Interviewer: An arginine stands out at this site, on a helix just past a loop, offering both a positive charge and a long stem to lean on. It belongs to an M48 family metallopeptidase from Gammaproteobacteria, possibly one domain of the protein.

The target sequence is MLLQSKKTLALTLFIAAFITACSTSPTGRRQLLMHSPDELNQMGARSFDEMKKQETISTDPAVNKFVQCVADAITVNVDSSVHQGTWEVVVFDSDMVNAFALPGGKIGVYTGILQVTDNAGQLAAIVGHEVGHVIAQHSNERLSSDQISKIGLAVAGTGLALSDVDNKALIMAGMGIGVQYGILMPYGRTHETEADIIGQDLMAKSGFDPKESVALWRNMAKAGGGEPPEWLSTHPSNQTRIDNLSKHLQTSEPMYASASVRPQCPKPKIPTPKKSKQ

The starting minibinder, 64 residues long, is MEIKFSYKKYKDYNLYIFGFPTELLGKPIYEYLVYVFSKEGELEKKFEYDPETDEELLYYERKL

Structure prediction before any mutation:
Amino acid sequence: MLLQSKKTLALTLFIAAFITACSTSPTGRRQLLMHSPDELNQMGARSFDEMKKQETISTDPAVNKFVQCVADAITVNVDSSVHQGTWEVVVFDSDMVNAFALPGGKIGVYTGILQVTDNAGQLAAIVGHEVGHVIAQHSNERLSSDQISKIGLAVAGTGLALSDVDNKALIMAGMGIGVQYGILMPYGRTHETEADIIGQDLMAKSGFDPKESVALWRNMAKAGGGEPPEWLSTHPSNQTRIDNLSKHLQTSEPMYASASVRPQCPKPKIPTPKKSKQ
Amino acid sequence: MEIKFSYKKYKDYNLYIFGFPTELLGKPIYEYLVYVFSKEGELEKKFEYDPETDEELLYYERKL
Repeated sequence: MLLQSKKTLALTLFIAAFITACSTSPTGRRQLLMHSPDELNQMGARSFDEMKKQETISTDPAVNKFVQCVADAITVNVDSSVHQGTWEVVVFDSDMVNAFALPGGKIGVYTGILQVTDNAGQLAAIVGHEVGHVIAQHSNERLSSDQISKIGLAVAGTGLALSDVDNKALIMAGMGIGVQYGILMPYGRTHETEADIIGQDLMAKSGFDPKESVALWRNMAKAGGGEPPEWLSTHPSNQTRIDNLSKHLQTSEPMYASASVRPQCPKPKIPTPKKSKQ
Repeated sequence: MEIKFSYKKYKDYNLYIFGFPTELLGKPIYEYLVYVFSKEGELEKKFEYDPETDEELLYYERKL
């Protein structure tokens, strides 16, 4: 069925009315959120359980303590409306340069990312950025946009069902963790910029120097080794994002100066990994 | 601002393109979701398209 006239107009007006009734993000941006927090939390928990089954979990006490220390310092400053209780933090023993956070208070850190983080502050920049996606409900927004698009596809006569998210792969892509399952769907510019701002403020409030967020990007640029780090594959950057982070220091530096604690999370010696890709 | 919808044929693919209004640091912009159907009607791929950073045809060539 072709959308050429009154059907196109009717769909446009219906969707526009939905958008005008939508939520506002922590940075003041309008969002379409069509899923309940409980629904996203269950999806996040299931996705995290799958990751724990498929990945090798680190048993290195010094590495685990370091990551836990930084993540605890960050998550204690996250409002309980985002997640009540303790955030679950798992360190995966993997050369992947990657990390993620999911609805339901789940944080995964791959040991490979510790090769590009000079100190606790740079790890805090990564964790703050990932938690920023959870605070701003970016997974819900992505799945909601997909749901609206499926309505449009049905009106266009493609035969695609109007059902909810219909497979594990789509859910993991919406959560920003689908790269290892062959479903790469990087966050868009708006989401990455918003997570940068939220994350820089969060690390600063937690007592980590927000300048480390800019230094982290420099390390990521150097660490490519001929291939970009996996974290950049799901979080593409451009010079505008780096400039925005540097400019936002005017806001986050006072938060850092006023922070009541300075977390002491000494980074352990990280063994240089053997090259595993051939 | 309102959600945009368009259709495009590219090679043997049927592309359905949804533009979602959003803001980047207060500036209104659009971000696009692209759904790629084979000529047999199978959904093969979907991806995001950002006209501020990508040329449309070059981006389709990289993805398809």

How do they meet?

Designer: The binder lays its strands across the target's helices. Its aromatic side chains cover the stretch from S145 to L153, while its acidic residues gather near that arginine, R189. Every structure and outcome here is a prediction, with no binding measurement behind it.

Interviewer: What happens with the binder swaps E23Y and Y35N?

Designer: Predicted binding is far weaker, and no reliable pose emerges. E23, on strand 2, only grazes the target, but Y35, on strand 3, hydrogen bonds to target D146 and rests against S149 and L153. Losing that ring is a plausible cause, though the swaps aren't separated.

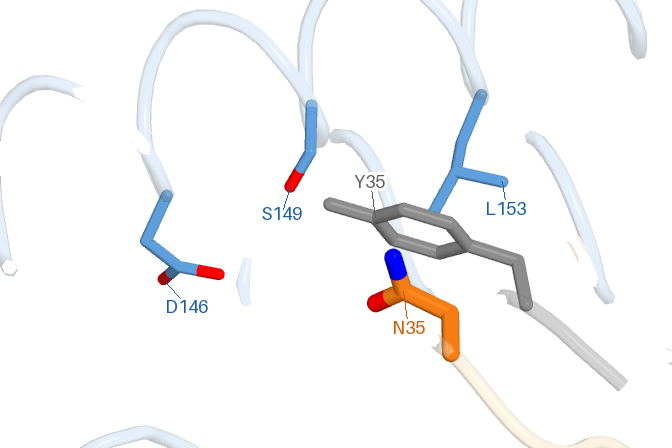
Y35N is shown near target D146, S149 and L153, with the old side chain gray, the new one orange and target residues blue. In every panel, a dashed line is a polar contact in that particular model; the discussion ignores those that don't recur across predictions.

Interviewer: And L33K with E52K?

Designer: Computed binding goes down. On strand 3, K33 keeps the leucine's contact with target S145, adds a hydrogen bond to it and forms a salt bridge with D146. However, the loop residue E52 lies against target R189, and K52 has no lasting contact. Like charges may repel there, outweighing any gain.

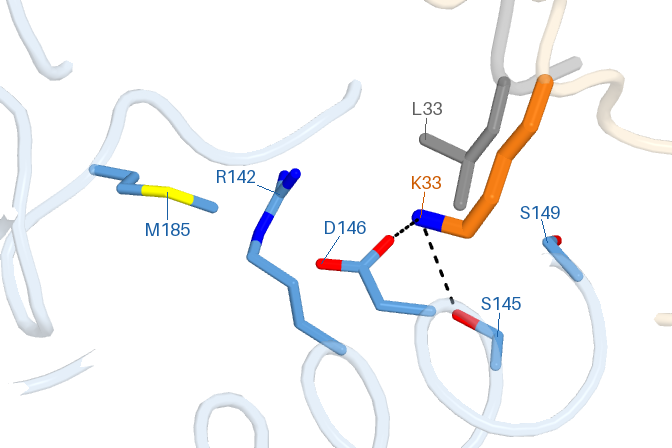
L33K is shown with target S145, D146 and S149.

Interviewer: What about F20M alone?

Designer: It is disfavored by the calculation. F20, on strand 2, spans target S145 and I148, whereas methionine reaches only S145. Binder D50 gains contact with R189, but a flexible chain seems a poorer cover for this patch than a broad ring.

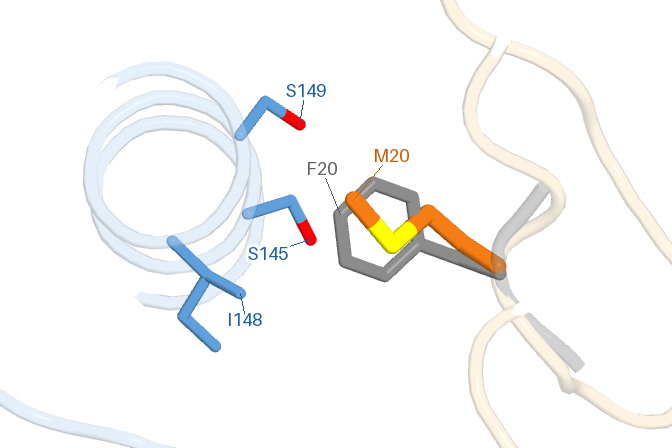
F20M is shown with target S145, I148 and S149.

Interviewer: How does Y35W fare?

Designer: Predicted binding is about the same, so the start remains the working design. Tryptophan hydrogen bonds to target S149 instead of D146, keeps L153 and reaches K150 and L160, while binder L33 loses S145. The gains and losses apparently cancel.

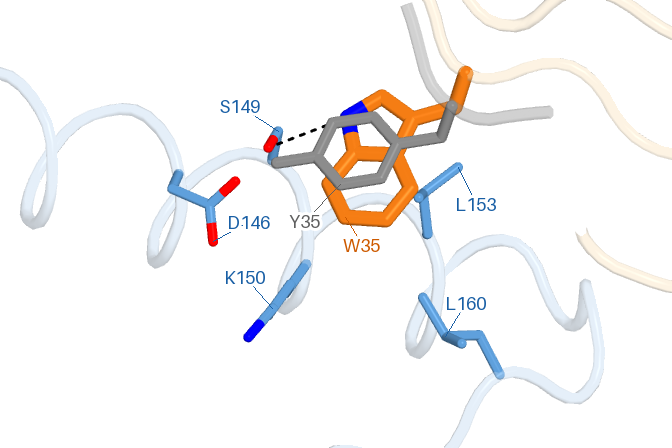
Y35W is shown with target D146, S149, K150, L153 and L160.

Interviewer: What do F20I and E52A do?

Designer: They are predicted to diminish binding greatly, leaving no trustworthy pose. Isoleucine lacks the ring that covers target S145 and I148, and alanine lacks the reach and charge that suit R189. Either loss could be responsible.

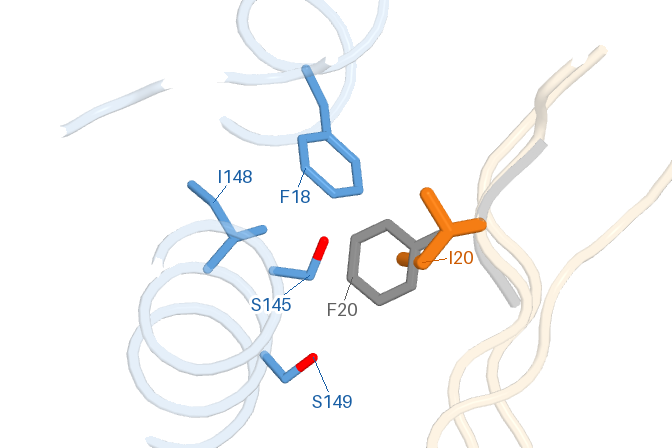
F20I is shown with target S145, I148 and S149.

Interviewer: And D54N?

Designer: Computed binding goes up, and this becomes the working design. Neither aspartate nor asparagine at this strand 5 position holds on to the target. Its neighbors gain instead: binder T53 meets target R189, L57 meets P186, and Y59 meets M185. Removing a charge may let the segment settle closer, but that is an inference.

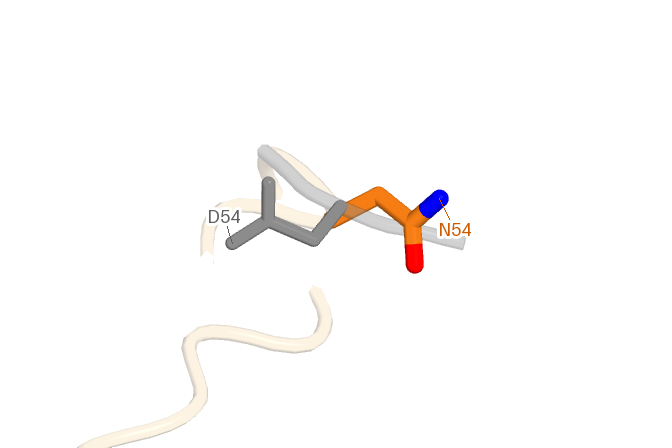
D54N is shown with no target residue close enough to be drawn.

Interviewer: With N54 in place, what about Y16I and D50Q?

Designer: The pair is strongly disfavored by the calculation, and no dependable pose remains. Y16, on strand 2, covers target L153, A156 and T158, while D50, on strand 4, forms a salt bridge with R189. Isoleucine is shorter and glutamine is neutral, so both packing and charge pairing could suffer.

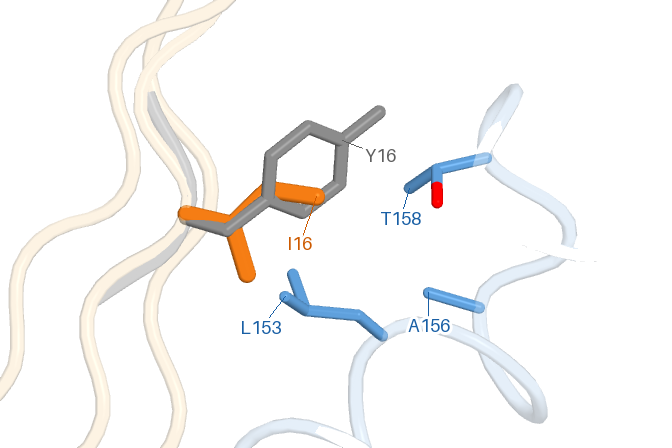
Y16I, laid onto the earlier design's pose, is shown with target L153, A156 and T158.

Interviewer: How about F37M with Y59Q?

Designer: Predicted binding is weaker. F37, on strand 3, sits against target L153 and L160, which methionine merely brushes. Y59 lies on target R142 and M185, and glutamine keeps neither. Binder T53 and L57 also lose their contacts, although Y35 gains K150 and K46 packs against D146. Flat rings seem to suit these surfaces, but the loss can't be divided between them.

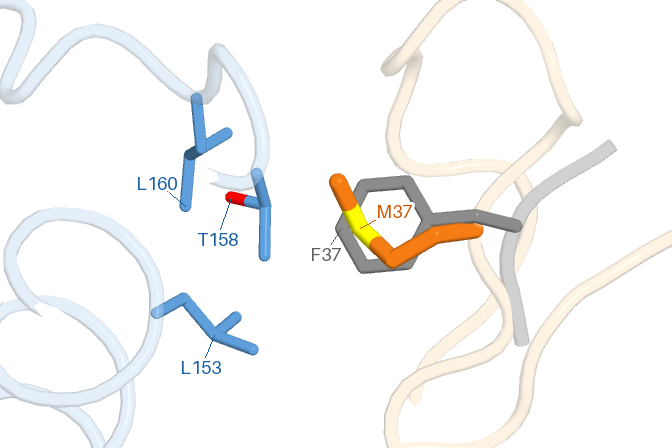
F37M is shown with target L153, T158 and L160.

Interviewer: What comes of E31R and E52F?

Designer: Computed binding goes down sharply, without a credible pose. E31, on strand 3, hydrogen bonds to target T190, including its backbone, and E52 now forms a salt bridge with R189. The swaps remove that bridge and put a bulky positive residue near the target's arginine, and either could be costly.

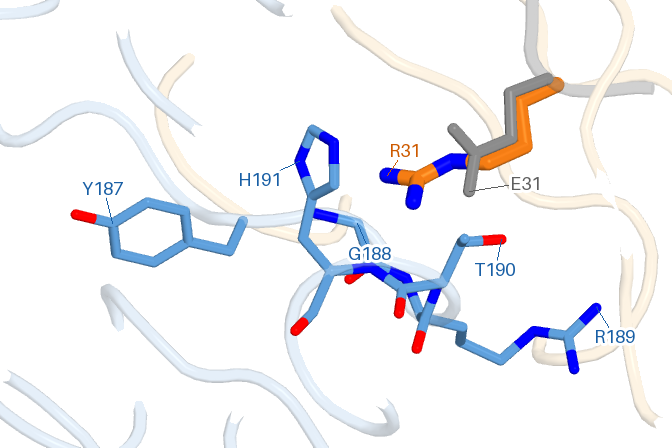
E31R, laid onto the earlier design's pose, is shown with target G188, R189 and T190.

Interviewer: And E31T with K46Q?

Designer: Together they are predicted to boost binding, and both join N54 in the working design. T31 gives up the hydrogen bonds to target T190, and Q46, on strand 4, trades a salt bridge with D146 for a hydrogen bond. The pose shifts, bringing binder F20 onto target L32 and Y35 onto K150. Better seating of those rings may repay the polar losses, though neither swap can claim the credit alone. Evidently the model doesn't require glutamate at 31.

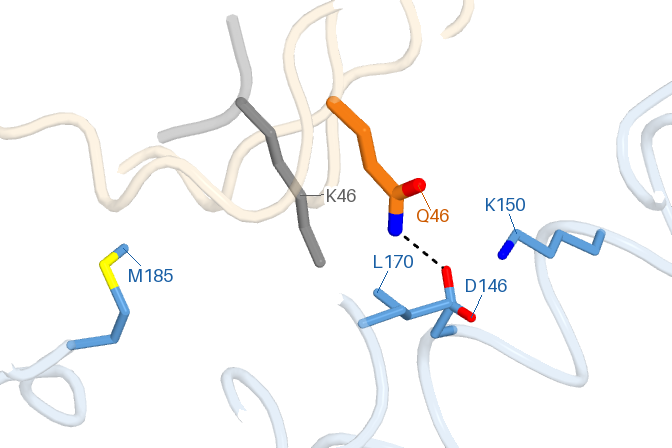
K46Q is shown with target D146, K150, L170 and M185.

Interviewer: What about F18L and L57K?

Designer: Predicted binding is much weaker, with no convincing pose. F18, on strand 2, lies over target S149, G152 and L153. Glycine leaves a shallow space on a helix that a ring can fill, perhaps better than leucine can. Meanwhile, lysine puts a charge where L57 rests on target P186 and Y187.

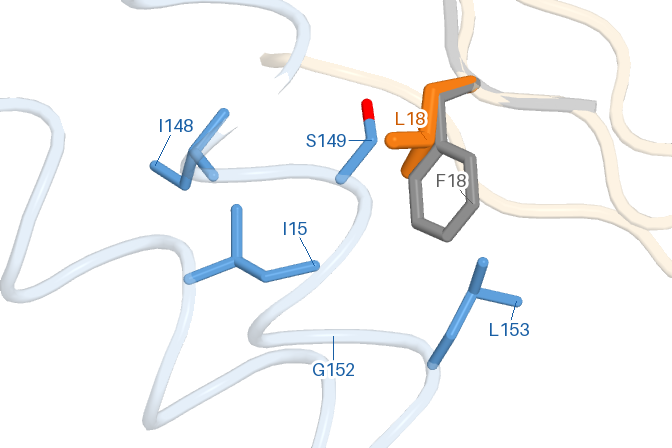
F18L, laid onto the earlier design's pose, is shown with target S149, G152 and L153.

Interviewer: And L58V?

Designer: Computed binding is essentially unchanged, so L58 stays. Both residues only skim target M185 from strand 5. The pose moves, with binder F37 exchanging target L160 for L170 and F20 leaving L32, to no clear net effect.

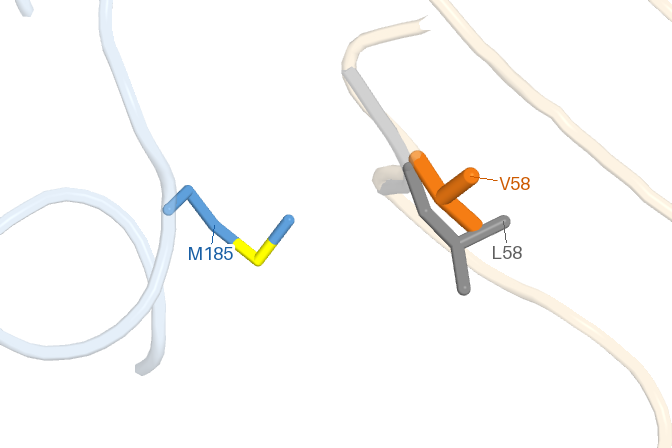
L58V is shown near target M185, with the old binder laid onto the new pose.

Interviewer: What happens with F18K and L57V?

Designer: The calculation disfavors them heavily and finds no reliable pose. Lysine brings a charge to the uncharged patch around target G152, and valine has less reach toward P186 and Y187. Positions 18 and 57 again change together, so their individual importance remains uncertain.

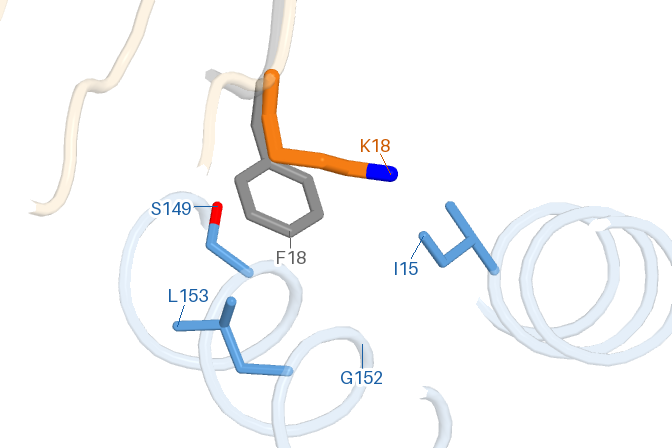
F18K, laid onto the earlier design's pose, is shown with target S149, G152 and L153.

Interviewer: And E52K by itself?

Designer: It is predicted to diminish binding. E52 both leans on target R189 and forms a salt bridge with it, while lysine holds no steady contact. This isolates the swap and supports the inference that R189 prefers an acidic partner here.

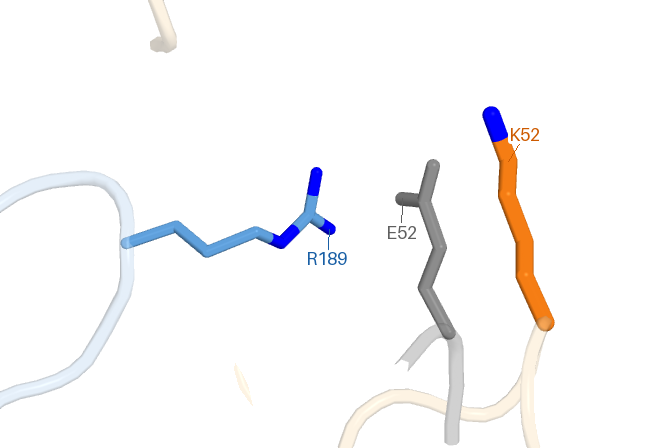
E52K is shown with target R189.

Interviewer: Which design comes out best overall?

Designer: The one carrying E31T, K46Q and D54N. Its predicted binding is far stronger than the start's, and its modelled interface is confident.

Its sequence is MEIKFSYKKYKDYNLYIFGFPTELLGKPIYTYLVYVFSKEGELEKQFEYDPETNEELLYYERKL

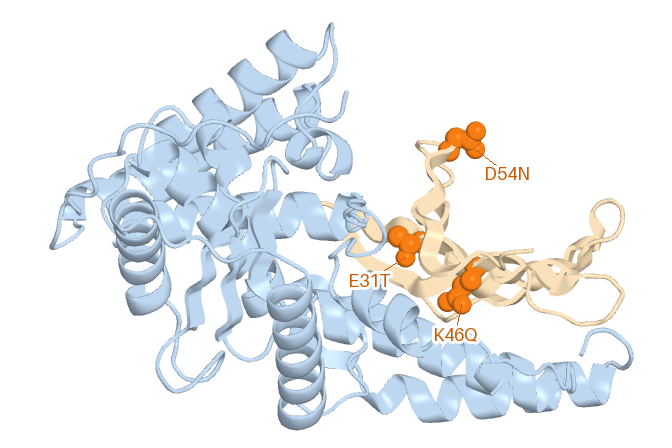
The whole final complex is shown with the target pale blue, the binder pale orange and the side chains that differ from the start as orange spheres.

Interviewer: So what does this target want from a binder?

Designer: The predictions favor aromatic cover along the target's S145 to L153 helix and the loop beyond, supplied by binder Y16, F18, F20, Y35 and F37. Phenylalanine beats methionine at 20, and tryptophan is tolerated at 35. The case for the other rings rests on paired swaps, as it does for L57 against target P186 and Y187, and Y59 against R142.

Around target R189, they favor acidic partners at binder 50 and 52, most clearly 52. Neutral asparagine is preferred at 54, as is the combination of threonine at 31 and glutamine at 46. They argue against positive charge facing R189, against shrinking the rings, and against assuming that an added salt bridge makes a better design.